# Shaping a nanobody against an Actinomadura DUF6907 protein

We begin with a nanobody that rests against its target through all three CDRs and part of its framework. The target is a DUF6907 domain-containing protein from Actinomadura.

Target sequence: MNTITTRDGLQVTLQPCPTWCTTDHFDPGTYLHLEDGFHHLSEPVDILTTDISRIPDGEPTTVQMRLKAFTAPLNAAPGPTRVELALLDNEDAAVELTPQLARRIAAALHALGERAER

Starting nanobody: QVQLQESGGGLVQAGGSLRLSCAASGRISDFDIMGWFRKAPGKEREFVAAIFLLDDYTYYADSVKGRFAFSRDNAKNTVYLQMNSLKPEDTAVYYCVAIQFDRGSRLSDSAFSYWGQGTQVTVSS

This is the structural model for those sequences.
């Protein structure tokens, strides 16, 4: 049971996290403002690209993927689970994907990878 | 600065219907979630309904499921809450909320919320 104290001094027990959530929502340094809501995040899957086409002044991109869900303000149950796909470098870029779109992208990447080996 | 203006509240008899509107000063497509919350006398604010703008997934509190319907009109930059089969327990000030995820730091699980001033709904028995 995970309990927080609101700005008004009320003790509130948050709904249980999704089973895949690894975010510590109750870290004292991570004050939750009930009016803003918060994310649940899974352990990321990181894939470091090994194909560096530039010399050492470039940094390889990390492809980061994880599950993500948002709990609306005031302790509502988490909303739908999405897949976050991110490219981590100096300018970071990310998209949120429905499960269906994530599967379509995976299938396309798989097929293109096979074609490129031929 | 985002501003939200609710309208459509009023007095209605039990079993009746009302439609709340929320107009945003910016484009609603710039947010990740639009929602409705309510505050009844003697109670804390509670969640009513939300729509996730990525795919129009709509989510409702158990107390209103099947009676309330969330919708949006991007051309009018407005979201709506259709409230049917109203009960005296639905009496509250209803707030529109816009939520934007904090994309400036992926180490943060935070979001920014913008709240309207509220509109009163009163359901008489």
């Amino acid at each position: 049971m995970n309990t927080i104290t609101t700005r008004d001094g009320l003790q509130v027990t948050l709904q249980p996290c999704p089973t895949w959530c690894t975010t510590d929502h109750f870290d004292p340094g991570t004050y939750l403002h009930l009016e803003d809501g918060f994310h649940h995040l899974s352990e990321p899957v990181d894939i470091l690209t090994t194909d560096i086409s530039r010399i050492p002044d470039g940094e390889p991109t990390t492809v980061q993927m994880r599950l993500k869900a948002f709990t609306a303000p005031l302790n509502a149950a988490p909303g739908p689970t999405r897949v976050e796909l991110a490219l981590l470098d100096n300018e970071d870029a990310a998209v949120e994907l429905t499960p269906q779109l994530a599967r379509r992208i995976a299938a396309a990447l798989h097929a293109l990878g096979e074609r490129a080996e031929r | 600065q985002v501003q939200l203006q609710e309208s459509g509240g009023g007095l209605v008899q039990a079993g009746g219907s009302l439609r709340l509107s929320c107009a945003a000063s910016g484009r609603i497509s710039d947010f990740d979630i639009m929602g409705w919350f309510r505050k009844a006398p003697g109670k804390e604010r509670e969640f009513v309904a939300a729509i996730f703008l990525l795919d129009d997934y709509t989510y409702y509190a158990d107390s209103v499921k099947g009676r309330f319907a969330f919708s949006r009109d991007n051309a009018k930059n407005t979201v709506y809450l259709q409230m049917n089969s109203l009960k005296p327990e639905d009496t509250a000030v209803y707030y529109c909320v816009a939520i934007q995820f904090d994309r400036g730091s992926r180490l943060s699980d935070s979001a920014f919320s913008y709240w309207g001033q509220g509109t009163q709904v009163t359901v008489s028995s």

I number each chain sequentially, without an antibody scheme. The binder's I33, I99, F101 and A111 gather around target F70, on a strand. CDR2 covers the loop at target P80 and pairs binder D55 with target R82, while CDR3 reaches target D36 and H39. Every structure here, like every gain, loss or tie, is computed rather than measured.

Each mutant is built on the best design so far, the baseline, and compared with it.

## 1. Y57P

Binder Y57, in CDR2, lies against target P80. My guess from the modelling is that Y57P weakens binding. No reliable pose emerges; proline removes the aromatic ring and may also distort the backbone.

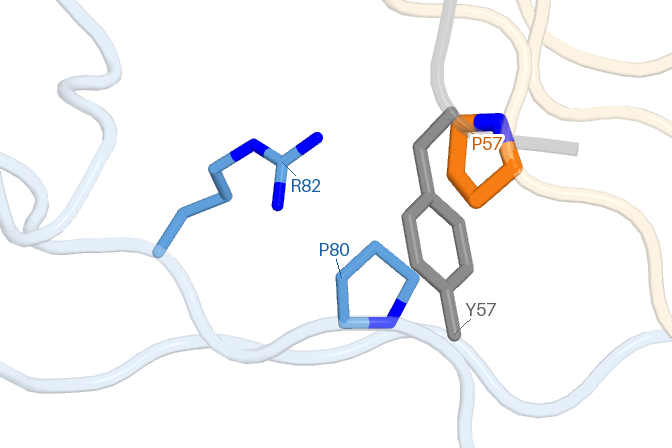
Y57P near target P80 and R82, with the old side chain gray, the new one orange and target residues blue. The close-ups each come from a single predicted structure, whose polar contacts are dashed; the text follows the consensus of the predictions, so the two can differ.

## 2. R106K

Binder R106, in CDR3, grazes target D92. Relative to the baseline, R106K makes the predicted interaction neither stronger nor weaker, so arginine stays. Lysine meets target L88, while binder S113 loses hydrogen bonds to target E35 and D36, perhaps an even trade.

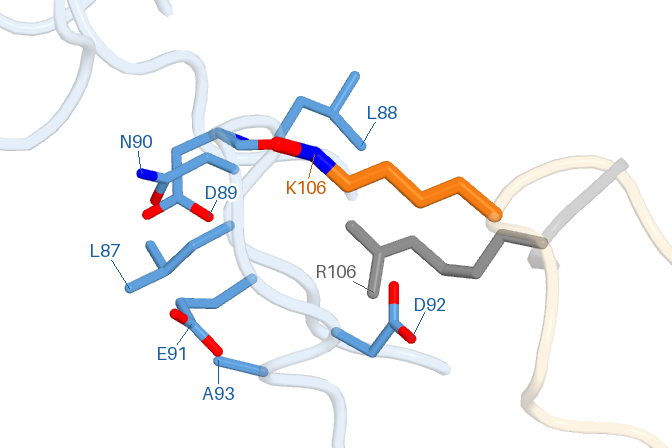
R106K beside target L88 and D92.

## 3. F52W, L107V and D109Q

Binder F52 covers target G79 and P80, binder L107 has no steady partner, and binder D109 pairs backbones with target H39. Introduced together, F52W, L107V and D109Q are a predicted improvement for binding, and all enter the baseline.

Tryptophan keeps the same partners, and valine brushes target L41 and R66. Glutamine retains the backbone pairing and adds hydrogen bonds to target H25 and T30. Its longer, neutral side chain plausibly suits that polar loop, but we cannot credit any one substitution.

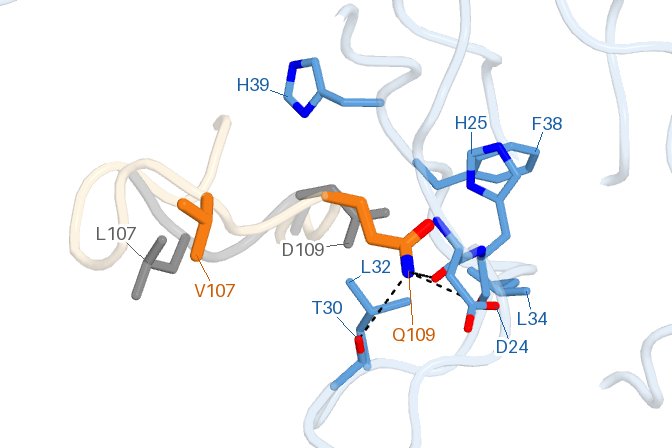
D109Q and L107V with target H25, T30 and H39.

## 4. Y57L

Binder Y57, resting on target P80, now becomes leucine. My guess, going by the prediction, is that Y57L weakens binding. Leucine still touches that proline, but binder F101 loses target E96. A flat ring may cover proline better than a branched chain does.

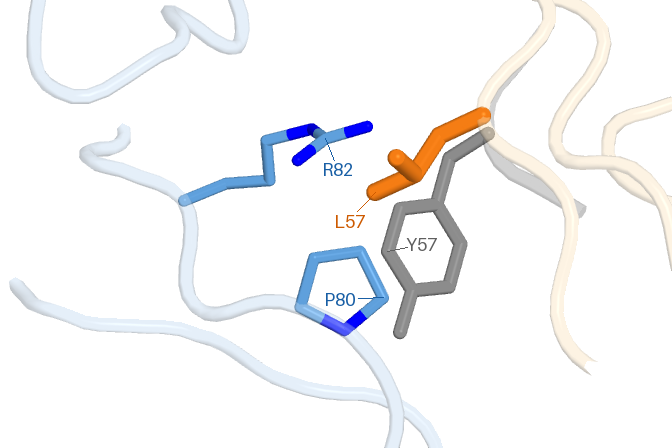
Y57L beside target P80 and R82.

## 5. Y57E

Y57E swaps the same ring on target P80 for an acid. Against the baseline, it makes the modelled interaction weaker. Glutamate keeps the proline contact and forms a salt bridge with target R82, yet binder L54 loses that arginine. An added charge pair apparently cannot repay the lost aromatic packing.

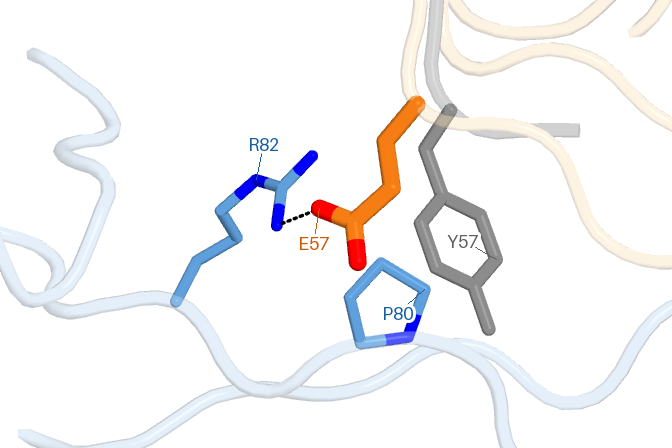
Y57E with target P80 and R82.

## 6. Y59V, S110G and S113R

Binder Y59 touches target A77, binder S110 touches target L32, and binder S113 hydrogen-bonds to target D36. In this binder, Y59V, S110G and S113R are a computed setback for binding.

Valine has no steady partner, and glycine only skims target H39. Arginine forms salt bridges with target E35 and D36 but approaches target R7. Lost packing and charge repulsion may outweigh those bridges.

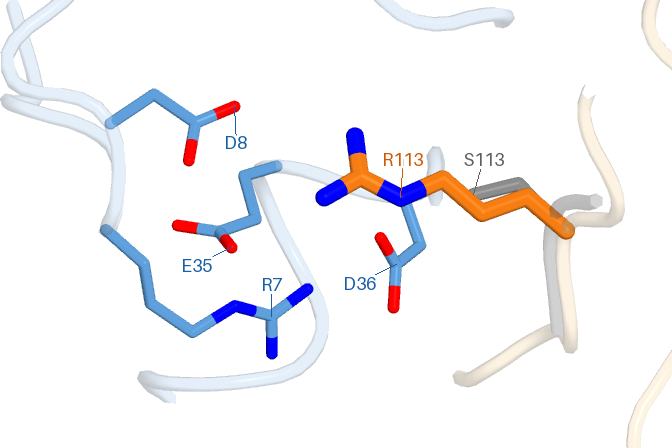
S113R among target R7, E35 and D36.

## 7. W52Q, Y59I and Q109L

Binder W52 and Y59 line the loop holding target A77 and P80, while binder Q109 bonds to target H25, T30 and H39. I expect from the calculation that W52Q, Y59I and Q109L greatly weaken binding. There is no dependable pose, but losing aromatic rings and a hydrogen-bonding amide together could explain it.

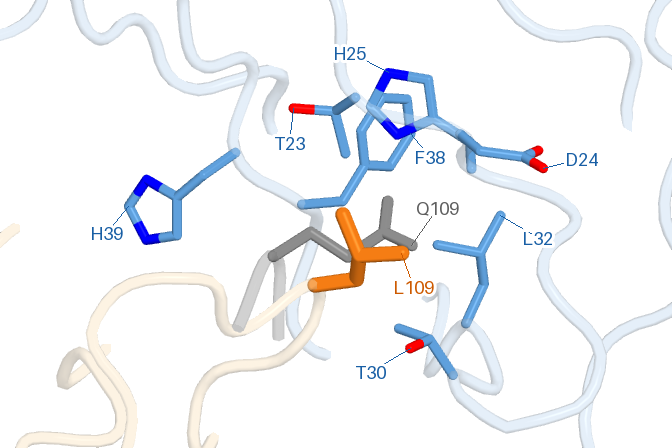
Q109L near target H25, T30 and H39.

## 8. W52Y, Q109P and F112K

Binder W52 covers target G79 and P80, binder Q109 bonds around target H25, and binder F112 has no steady contact. Relative to the baseline, W52Y, Q109P and F112K leave predicted binding about the same, and are not kept.

The pose shifts. Tyrosine holds target P80, proline meets target H39 and L41, and lysine grazes target D36. So the glutamine's hydrogen bonds seem replaceable, at least in this combination.

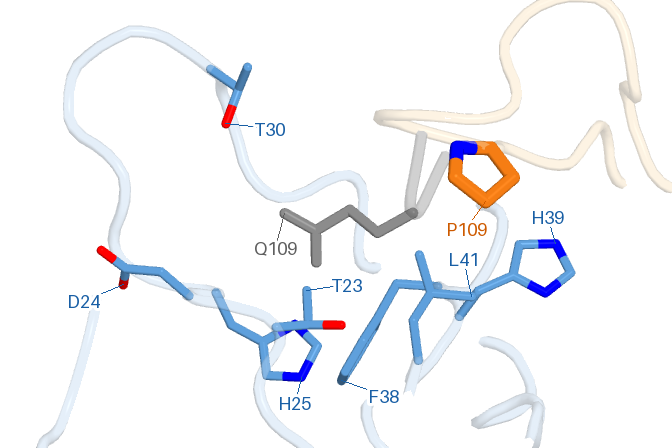
Q109P with target H25, H39 and L41.

## 9. L54I, V107F and S113F

Binder L54 leans on target R82, binder V107 brushes target L41 and R66, and binder S113 bonds to target D36. Together, L54I, V107F and S113F are a large predicted setback for binding. The phenylalanines may crowd the interface, but without a credible pose the cause stays open.

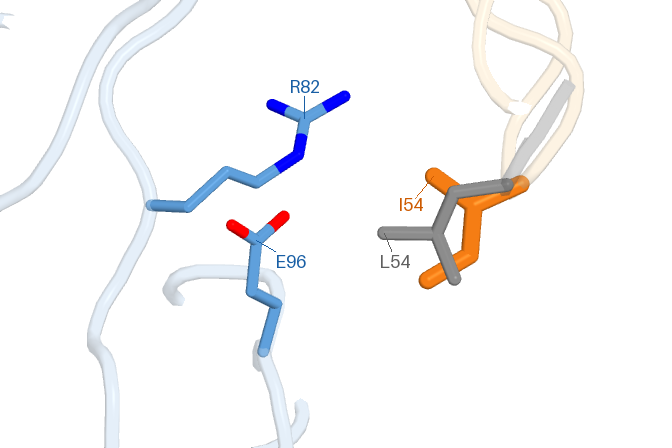
L54I beside target R82 and E96.

## 10. R106I

In this baseline, binder R106 lies against target L88 and D92. My guess from the modelling is that R106I leaves binding essentially unchanged, and arginine stays. Isoleucine still reaches target L88, suggesting that nonpolar contact matters more here than charge.

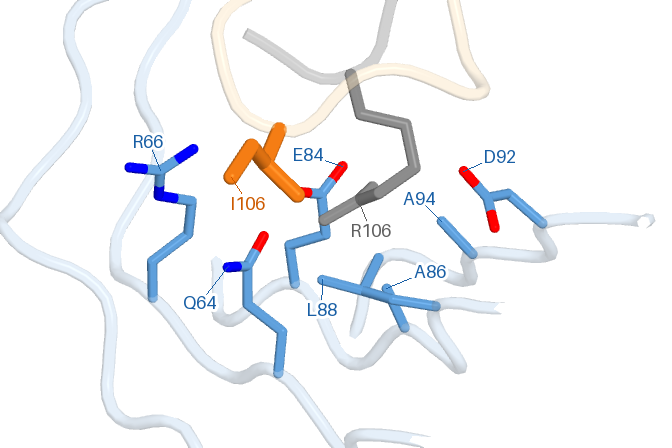
R106I near target L88 and D92.

## 11. Y57N, R106G and S108A

Binder Y57 meets target P80, binder R106 meets target L88 and D92, and binder S108 skims target H39 and L41. Compared with the baseline, Y57N, R106G and S108A make the computed interaction far weaker. The nanobody finds no convincing placement, perhaps because both CDR2 and CDR3 give up packing surface.

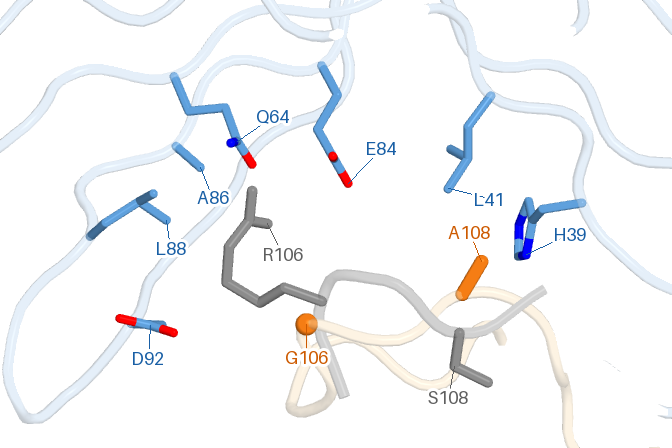
R106G and S108A with target H39, L41 and L88.

## 12. S110Y

Binder S110 sits against target L32. Introduced here, S110Y is a predicted setback for binding. Tyrosine contacts target T30 instead, and binder Q109 loses its hydrogen bond to that threonine and its packing against target H25. The bulky ring probably intrudes on its neighbour.

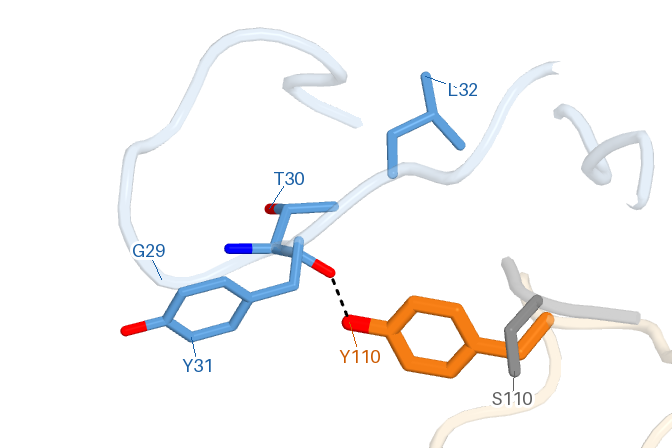
S110Y beside target T30 and L32.

## 13. I33W, Y59W and Q109F

Binder I33, in CDR1, touches target F70, binder Y59 touches target A77, and binder Q109 bonds around target H25. My expectation from the model is that I33W, Y59W and Q109F sharply weaken binding. No trustworthy pose results; these larger rings may simply not fit.

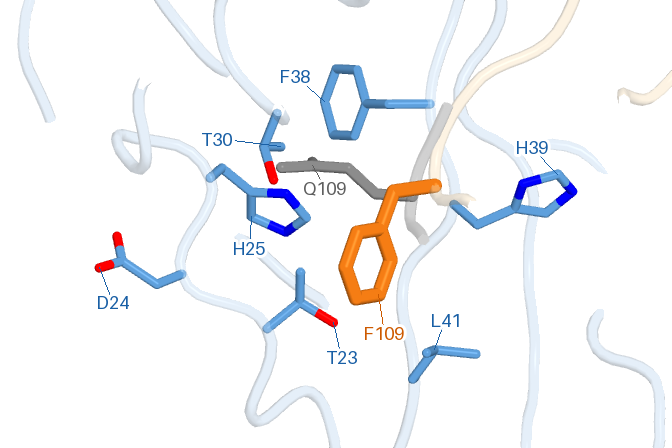
Q109F among target H25, T30 and H39.

## 14. D55V, R106T and S110I

Binder D55 forms a salt bridge with target R82, binder R106 contacts target L88 and D92, and binder S110 contacts target L32. Relative to the baseline, D55V, R106T and S110I make the predicted interaction much weaker. The pose is uncertain, and removing the bridging acid is only one possible cause.

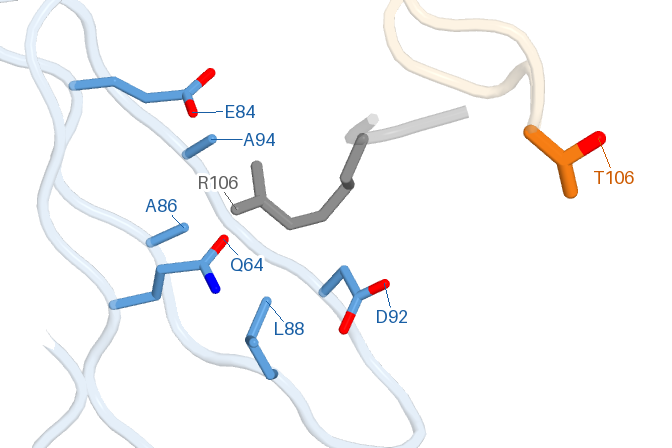
R106T, laid onto the baseline's pose, near target E84, L88 and D92.

## 15. S113N

Binder S113 hydrogen-bonds to target D36, in a helix. On its own, S113N is a predicted improvement for binding, and it joins the baseline.

Asparagine bonds to the backbone of target D36, which its longer reach may favor. Elsewhere, binder R106 gains a backbone hydrogen bond to target R66, despite their like charges, so some benefit may be indirect.

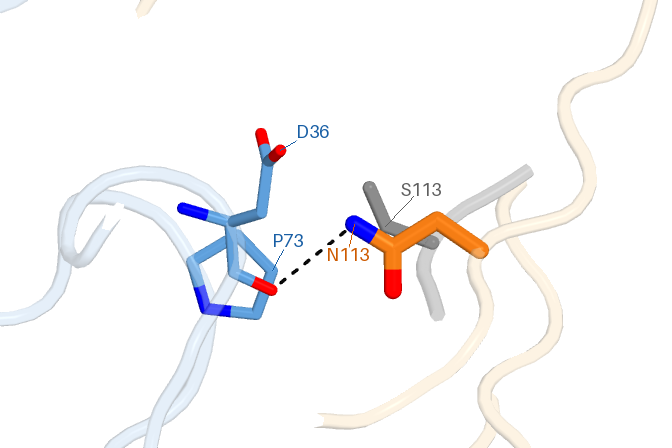
S113N with target D36 and P73.

## 16. R106S

Binder R106 now bonds to target Q64 and R66, forms a salt bridge with target E84 and touches target L88. My guess, on the computed evidence, is that R106S weakens binding. Serine has no steady contact and is probably too short to reach these strands.

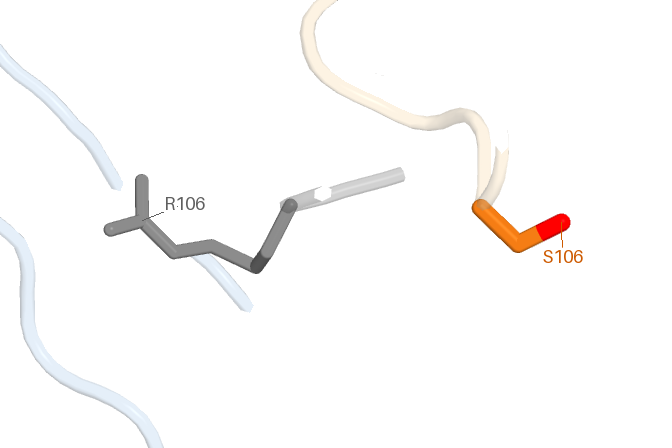
R106S, with the old binder laid onto the new pose and no target residue close enough to draw.

## 17. F101I

Binder F101, in CDR3, nestles among target H39, F70 and E96. Against the baseline, F101I makes the modelled interaction far weaker. No reliable pose remains. Isoleucine is also hydrophobic, so I infer that the ring's size and flatness matter.

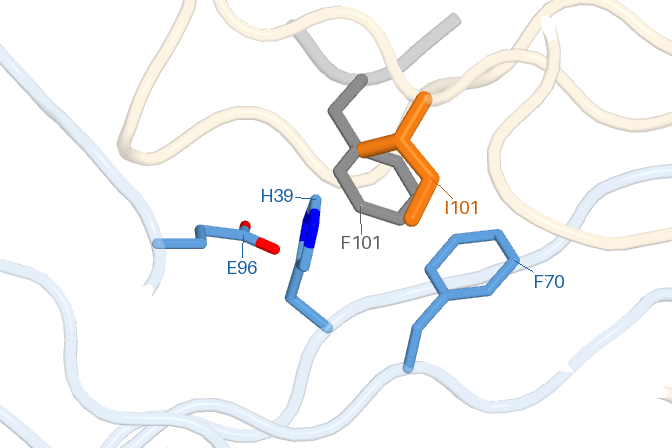
F101I among target H39, F70 and E96.

## 18. D55W, I99W and F101R

Binder D55 pairs with target R82, while binder I99 and F101 press against target F70. Introduced together, D55W, I99W and F101R are a severe predicted setback for binding. The placement is unresolved; plausibly, the salt bridge is lost while bulk and charge disrupt the hydrophobic cluster.

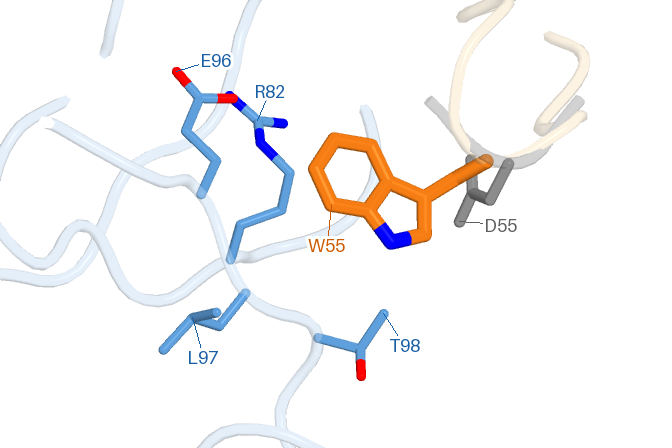
D55W near target R82 and T98.

## What this target wants

The best design carries F52W, L107V, D109Q and S113N. It is predicted to bind far better than the start, with moderate confidence in its interface.

Final sequence: QVQLQESGGGLVQAGGSLRLSCAASGRISDFDIMGWFRKAPGKEREFVAAIWLLDDYTYYADSVKGRFAFSRDNAKNTVYLQMNSLKPEDTAVYYCVAIQFDRGSRVSQSAFNYWGQGTQVTVSS

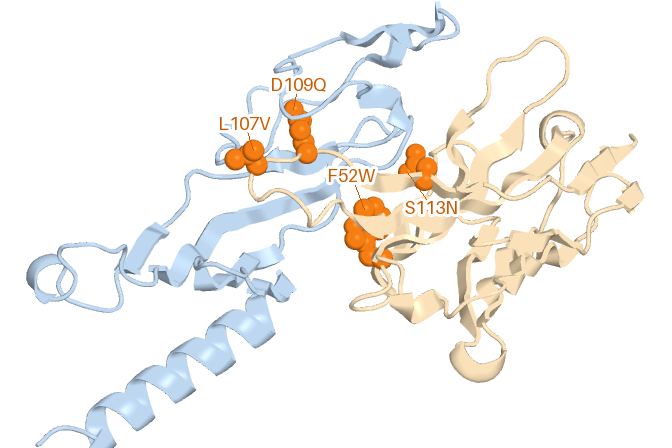
The final complex, target pale blue and binder pale orange, with side chains that differ from the start as orange spheres.

The predictions favor a hydrophobic cluster around target F70, with an aromatic ring at binder position 101. They also favor rings over target P80, most clearly binder Y57. Binder D55 pairs with target R82, though no mutant isolates its contribution.

Along CDR3, they favor enough side chain at 106 to reach target L88, serine over tyrosine at 110, and asparagine at 113. Glutamine at 109 appears to suit the target's polar loop, although a combination containing proline does about as well.

They argue against trading away the rings at binder 57 and 101, adding several bulky residues at once, or giving up packing for a new salt bridge.